# Designing a nanobody against an AraC/XylS-type helix-turn-helix protein

The target is an HTH araC/xylS-type domain-containing protein from Sphingobacteriaceae.

Target sequence, possibly a single domain of the protein: MEDISTYVGMTRGNLYKKLKALTAKSPVEFIRYIRLQRASQLLQQKKMYINEVAYMVGFQDVNYFRKCFKEEFGFNPTEFAKQFNN

Starting nanobody, numbered sequentially rather than by an antibody scheme: QVQLQESGGGLVQPGGSLRLSCAASGSTFPILFMGWYRQAPGKQREPVAISFQDGKTLYAEPVKGRFTISRDNAQNKVYLQMNSLKPEDTAVYYCWLRSFGPFGPSWGQGTQVTVSS

Predicted complex (target, then binder):
């Protein structure tokens, strides 16, 4: 929460209000968004199997994870990871 | 809500260059990713290049070394310098962005790039 507020340049109180309203309107989509951001961080930092990352962040279906990841980041998880892990 | 204004498309010969520009306005949340997709006739829309707010960039393999994405965070603009253009680069190029949050992406209307031999 604090790291996100610094990254986006909002006060902590303003960020909390916006996240609370967002969660109330789309809790499933917000949770999925958070899981995808965590997956992105893992893939940028470590060489890992895609299915392991998907399960670690809370997806139960790796194919669905790949679809959602590509929709969020533009590239499938394998292509994404390659550009950060050589 | 978010409005994307593209420019810079056109007709160019193989080996030539074009520079695409896109400006975003109306975003309530900070814009995290800006970039470009393209769609060639009869094909699915595919990513070309993405610029992250922190300066990281991703490129599709066919364009690496030829295309350069850049971003002006203060003006919410993204640019695509396309060099050494080939006929297979012919497509409608769409500006694309994602803001912070679980919202869907925003798309421009597209700008045609035609590379004819």
């Amino acid at each position: 929460m604090e790291d996100i507020s610094t990254y986006v340049g909002m006060t902590r109180g303003n960020l909390y209000k916006k996240l609370k309203a967002l969660t109330a309107k789309s809790p499933v989509e917000f949770i999925r968004y958070i899981r995808l951001q965590r997956a992105s961080q893992l893939l940028q930092q470590k060489k890992m199997y895609i299915n392991e990352v998907a399960y670690m962040v809370g997806f139960q279906d790796v194919n669905y994870f790949r679809k959602c990841f590509k929709e969020e980041f533009g590239f499938n998880p394998t292509e994404f990871a390659k550009q950060f892990n050589n | 809500q978010v409005q994307l204004q593209e420019s810079g498309g056109g007709l160019v010969q193989p080996g030539g260059s074009l520079r695409l520009s896109c400006a975003a306005s109306g975003s309530t949340f900070p814009i995290l990713f800006m970039g470009w997709y393209r769609q060639a006739p009869g094909k699915q829309r595919e990513p070309v290049a993405i610029s992250f707010q922190d300066g990281k960039t991703l490129y599709a393999e066919p364009v690496k070394g030829r295309f350069t994405i850049s971003r002006d965070n203060a003006q919410n603009k993204v640019y695509l310098q396309m060099n050494s253009l080939k006929p297979e680069d012919t497509a409608v190029y769409y500006c694309w962005l994602r803001s912070f949050g679980p919202f869907g992406p925003s798309w421009g209307q597209g700008t045609q790039v035609t590379v004819s031999s």

All structures and binding effects here are computed rather than measured, so they may be mistaken.

## 1. D54N

Q: What happens when the binder's D54, in CDR2, becomes asparagine?

A: D54N is predicted to weaken binding. The change swaps a negative charge for a neutral amide, and the mutant cannot be placed reliably on the target. D54 has no consistent target contact to lose, so the contacts leave this unexplained. The starting design remains the baseline.

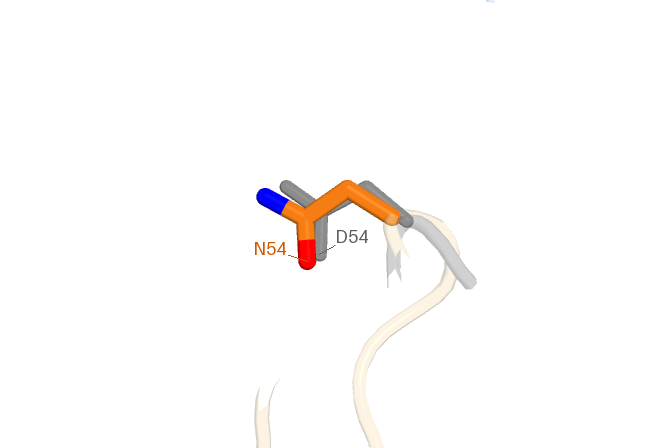
D54N laid onto the earlier pose, with the old side chain gray and the new one orange; target residues, blue in these close-ups, are too distant to appear. The close-ups each come from a single predicted structure, whose polar contacts are dashed; a bond that most other predictions lack is treated as absent in the text.

## 2. P102D

Q: How does aspartate compare with proline at binder position 102, in CDR3?

A: P102D leaves predicted binding about the same. Proline rests against the target's F30 and Y33, whereas aspartate only grazes target K18. Binder F29, P30 and F100 gain contact with target M10, while binder K56 and R98 lose hydrogen bonds to target Q44 and the E72 backbone, respectively. Gains and losses may cancel, and the baseline stays.

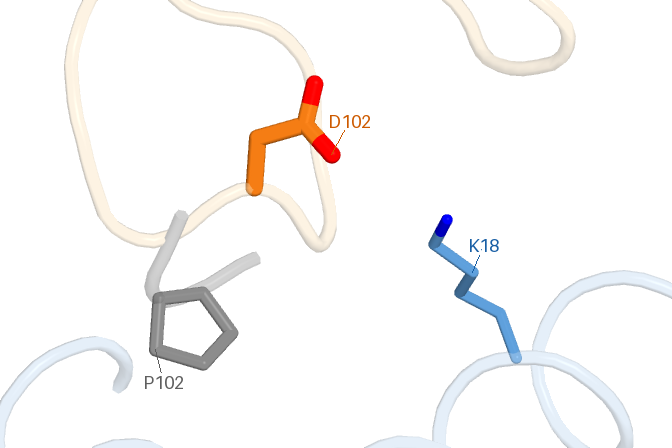
P102D beside target K18, with the old binder laid onto the new pose.

## 3. S99L

Q: What does leucine do in place of the binder's S99, in CDR3?

A: S99L is predicted to strengthen binding, and this mutant becomes the baseline. Neither serine nor leucine touches the target consistently, so no direct contact accounts for the gain. The larger, nonpolar side chain might help shape the loop, but that is conjecture.

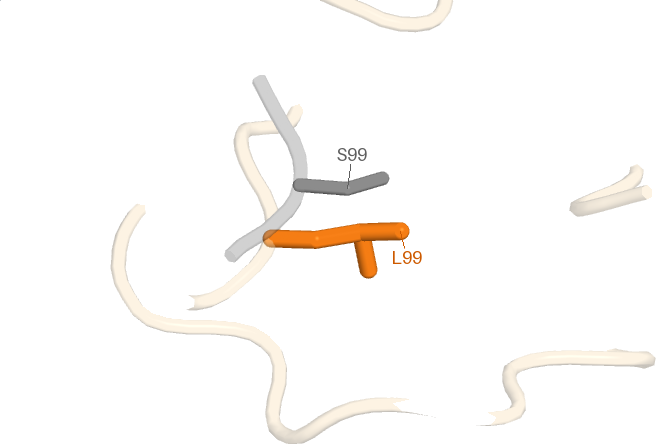
S99L, with no target residue near enough to draw.

## 4. F103I

Q: And if the binder's F103, also in CDR3, becomes isoleucine?

A: The calculation disfavors F103I, so the baseline holds. Phenylalanine lies against target L22, and the shorter, branched isoleucine apparently cannot reach it. Binder F52 gains contact with target F84, but binder P47 loses target G74 and binder P102 loses target E29. Being hydrophobic does not seem to be enough here.

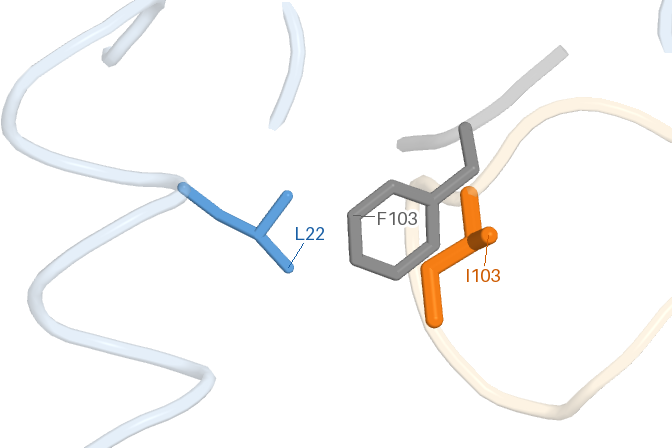
F103I and target L22.

## 5. Y59G

Q: What follows from replacing the binder's Y59, in CDR2, with glycine?

A: Y59G is a far poorer predicted binder and is dropped. Y59 hydrogen-bonds through its backbone to target Q83, while the mutant has no dependable binding pose. Glycine still has the backbone atoms for that bond, but it is much more flexible. The tyrosine side chain may therefore matter by holding this stretch in position.

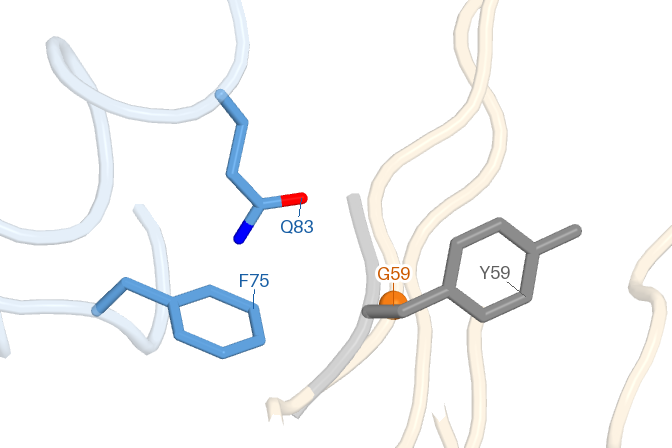
Y59G laid onto the earlier pose, near target F75 and Q83.

## 6. I50F

Q: How does phenylalanine fare at the binder's I50, in CDR2?

A: I50F is predicted to weaken binding greatly, leaving the baseline in place. Isoleucine makes a nonpolar contact with F75, in a target loop. With phenylalanine, the model finds no convincing arrangement of the complex. A plausible reading is that the space suits a compact side chain and cannot take a rigid ring.

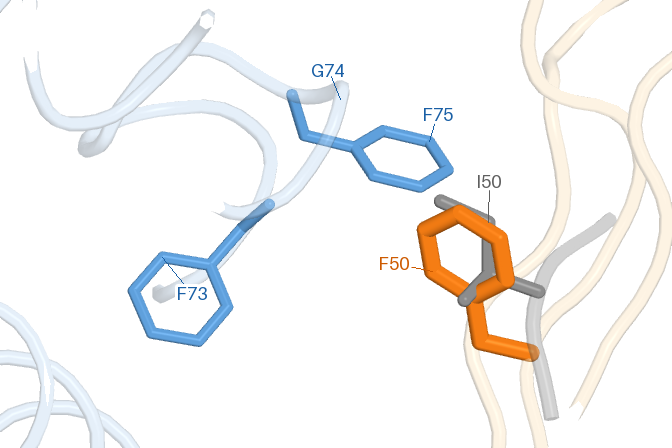
I50F with target F73, G74 and F75.

## 7. F103Y

Q: What is the effect of tyrosine at binder position 103?

A: F103Y is disfavored by the calculation and is not kept. Tyrosine preserves the contact with target L22, and binder K56 adds one with target Q44, so no lost contact explains the result. The extra hydroxyl may be costly in nonpolar surroundings. Together with F103I, this suggests a preference for a side chain that is both aromatic and nonpolar.

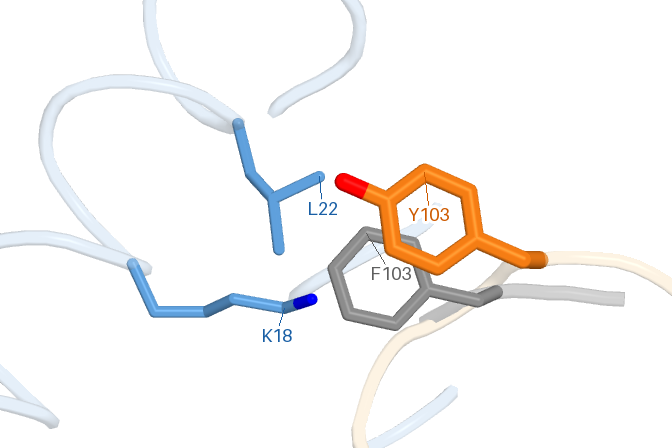
F103Y near target K18 and L22.

## 8. F29S

Q: What if the binder's F29, in CDR1, becomes serine?

A: This mutant is a poorer predicted binder, and the baseline stands. Phenylalanine leans on target K18, whose long carbon chain offers some nonpolar surface. With serine, the placement of the nanobody becomes uncertain, so we cannot tell whether the missing ring or some effect on the loop is responsible.

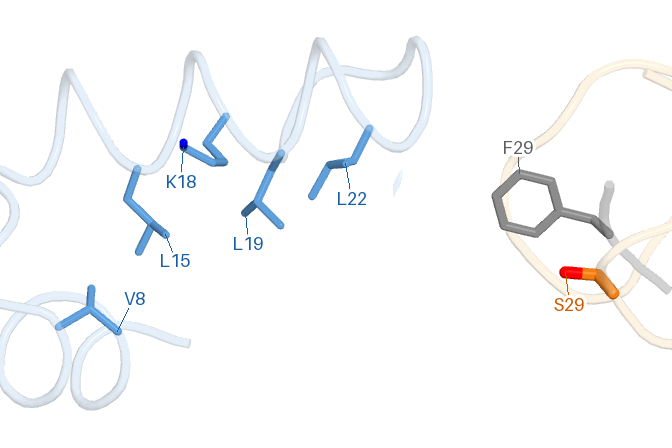
F29S with target V8, L15, K18, L19 and L22.

## 9. G101R

Q: How does the design respond to arginine at the binder's G101, in CDR3?

A: The calculation strongly disfavors G101R, and it is discarded. Glycine forms a backbone hydrogen bond with target Y33, whereas the mutant yields no trustworthy pose. Glycine permits close approaches and backbone angles that other residues find difficult. A long, charged side chain probably crowds the site or distorts the turn.

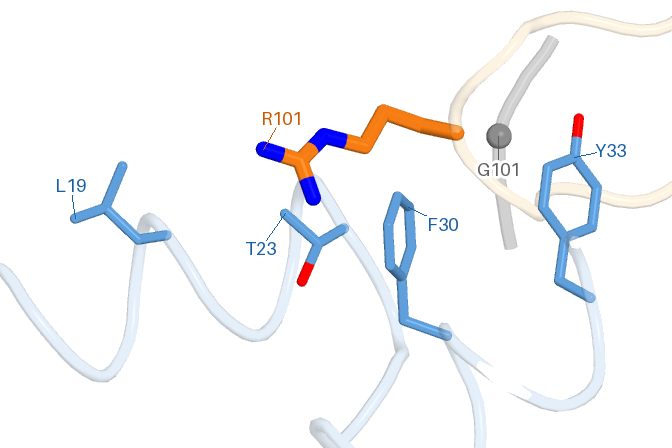
G101R among target L19, T23, F30 and Y33.

## 10. F33R

Q: What does arginine do in place of the binder's F33, in CDR1?

A: F33R is predicted to strengthen binding greatly and becomes the new baseline, alongside S99L. Phenylalanine contacts only target F73. Arginine keeps that contact and adds both a salt bridge to target E72 and a hydrogen bond to its backbone. The likely advantage is that one side chain serves neighboring aromatic and acidic residues, with a charged tip able to donate several hydrogen bonds.

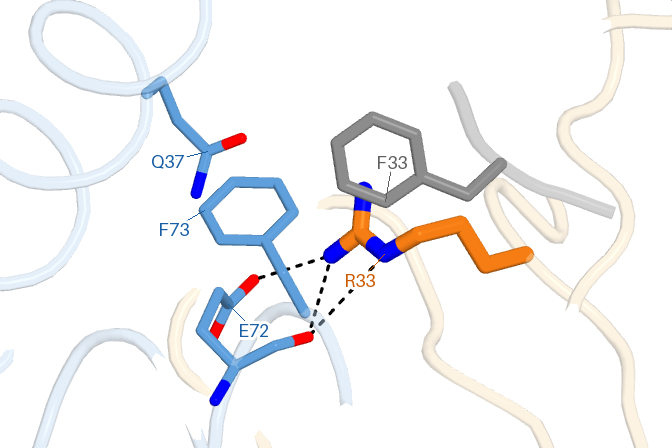
F33R with target Q37, E72 and F73.

## 11. Q53E and P102A

Q: What happens when the binder takes Q53E in CDR2 and P102A in CDR3 together?

A: The pair makes a much poorer predicted binder, and neither change is kept. Q53 brushes target E2, and P102 sits against target L19, E29, F30 and Y33. Neither replacement holds a steady contact.

The nanobody shifts, bringing its Y37 to target G74 and its W96 to target F73. Meanwhile, binder F29 and F100 lose target L19, and binder G101 loses its hydrogen bond to target Y33. Charge repulsion from E2 or a looser CDR3 could contribute, but the changes cannot be judged separately, especially as P102D was tolerated earlier.

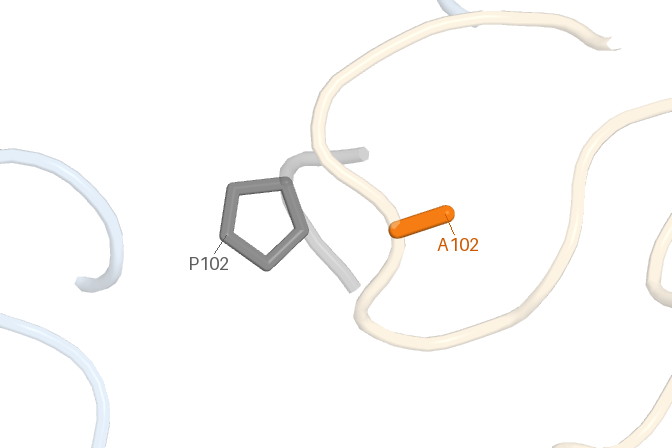
P102A, with the old binder laid onto the new pose and no target residue close enough to show.

## 12. P30R

Q: How does arginine compare with the binder's P30, in CDR1?

A: P30R is predicted to weaken binding, so the baseline is retained. Proline just skims target I4, while arginine reaches target E2 and forms a salt bridge. However, the pose moves: binder F29 loses target L19 and L22, and binder F100 loses L19. The new ion pair apparently does not repay the disturbance.

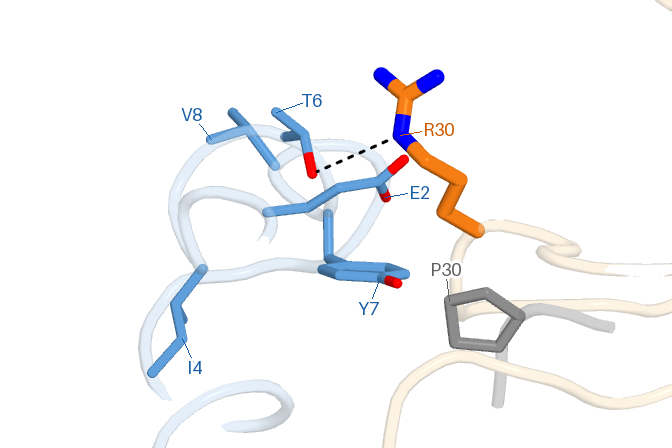
P30R near target E2, I4, T6, Y7 and V8.

## 13. F29T

Q: What does threonine do at binder position 29?

A: Predicted binding is essentially unchanged with F29T, and the baseline keeps its phenylalanine. That ring now touches target L19 and L22, while threonine makes no lasting contact, so the ring appears dispensable. The contacts do not explain why serine fared worse. Threonine's branching may help, but the two changes were also made on different baselines.

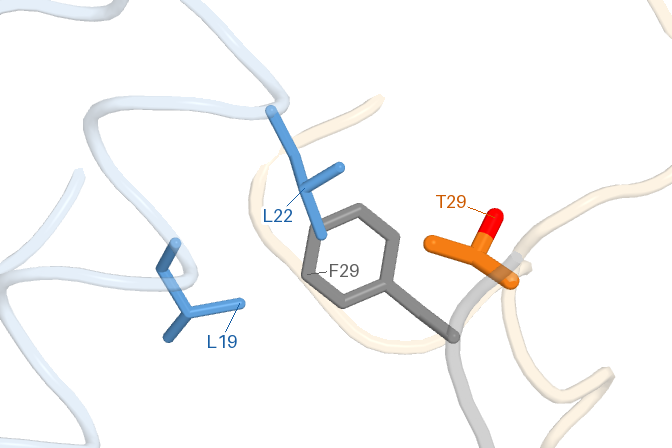
F29T with target L19 and L22.

## 14. R98H

Q: What comes of changing the binder's R98, in CDR3, to histidine?

A: R98H is disfavored by the calculation and set aside. Arginine forms a salt bridge with target E72 and a hydrogen bond to the backbone of target E71. Histidine still touches E72 and hydrogen-bonds to it, but loses the salt bridge and the bond to E71. Being shorter and mostly uncharged at neutral pH, it probably suits this acidic patch less well.

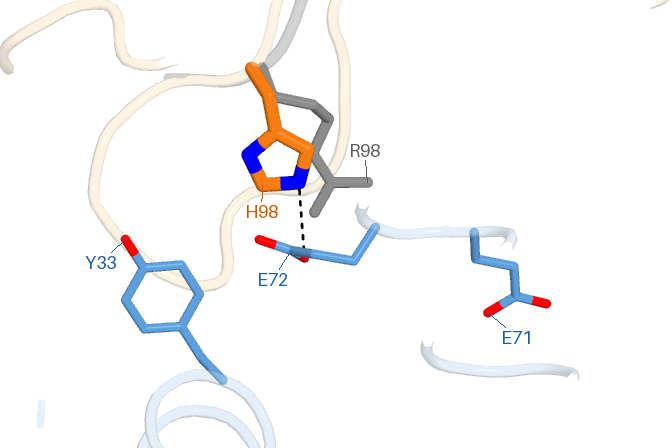
R98H with target Y33, E71 and E72.

## 15. I50T

Q: And threonine at binder position 50?

A: I50T gives a poorer predicted binder, and the baseline is unchanged. Isoleucine covers target G74 and F75, while the smaller, more polar threonine only just reaches F75. The pose shifts, and binder F29 loses target L19. Taken with I50F, this suggests that the position needs a nonpolar side chain of closely matched size.

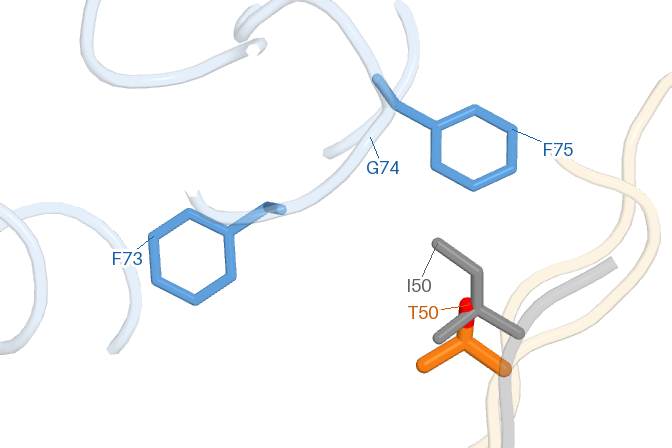
I50T with target F73, G74 and F75.

## 16. L32V and F52L

Q: How does the binder fare with L32V in CDR1 and F52L in CDR2 together?

A: The calculation favors this mutant, and both changes enter the baseline. Valine, like the leucine it replaces, only grazes target Y33, and L52 keeps F52's contact with target F80. Binder P102 gains target L22 but loses Y33, while binder F29 loses target L19 and L22. Smaller side chains may let the surfaces settle together, but the contacts offer no clear explanation, and neither change can be credited alone.

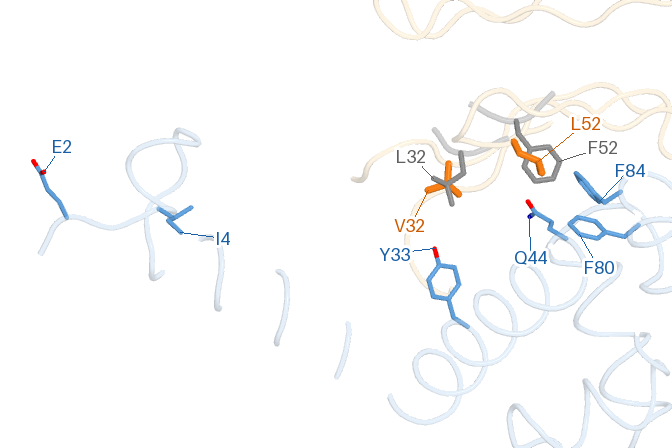
L32V and F52L, with target residues including Y33, Q44, F80 and F84.

## 17. L58F

Q: What happens when the binder's L58, in CDR2, becomes phenylalanine?

A: L58F is predicted to weaken binding sharply, and the baseline keeps leucine. Both side chains touch target F75, F80, Q83 and F84, so the set of partners does not explain the drop. Leucine may fit among these rings in a way that a larger, flat side chain cannot. Touching the same residues need not mean fitting equally well.

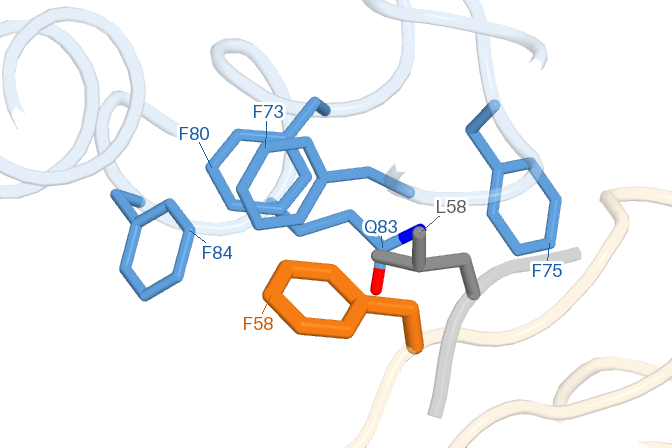
L58F among target F73, F75, F80, Q83 and F84.

## What this target wants

The best design carries L32V, F33R, F52L and S99L. It is a far better predicted binder than the start, with a confidently modelled interface.

Final sequence: QVQLQESGGGLVQPGGSLRLSCAASGSTFPIVRMGWYRQAPGKQREPVAISLQDGKTLYAEPVKGRFTISRDNAQNKVYLQMNSLKPEDTAVYYCWLRLFGPFGPSWGQGTQVTVSS

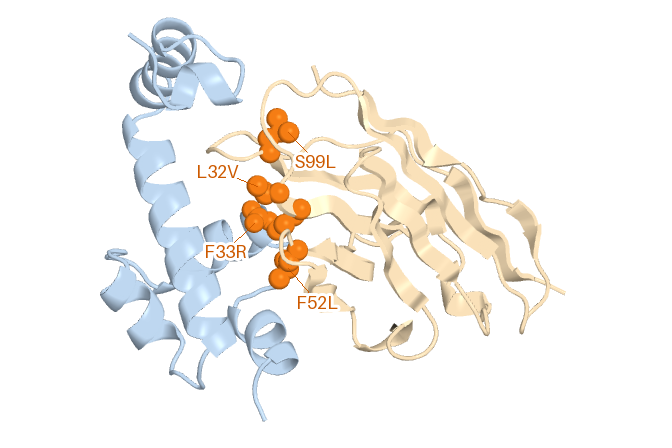
The final complex, with the target pale blue, the binder pale orange and the side chains that differ from the start as orange spheres.

At the target's E71, E72 and F73, the predictions favor long, positively charged side chains. Binder R33 and R98 both form salt bridges with E72 and hydrogen-bond to the nearby backbone, and R33 also lies against F73.

Around target F75, F80 and F84, they favor medium-sized aliphatic residues: binder I50, L52 and L58, supported by framework P47. At the edge of this patch, binder K56 hydrogen-bonds to target Q44, and the backbone of binder Y59 to target Q83.

On the face formed by target L22, E29, F30 and Y33, binder residues 100 to 103 make the contacts, and the calculation prefers glycine at 101 and phenylalanine at 103. Binder positions 29 and 102 each tolerate a polar replacement, though not necessarily any replacement. Leucine at 99 and aspartate at 54 are favored despite making no steady contact.

The predictions argue against phenylalanine at binder positions 50 and 58, threonine at 50, glycine at 59, histidine at 98 and arginine at 101. They also disfavor a new salt bridge that comes with a displaced pose, as at position 30, and most favor added polar bonds that preserve existing packing, as at position 33.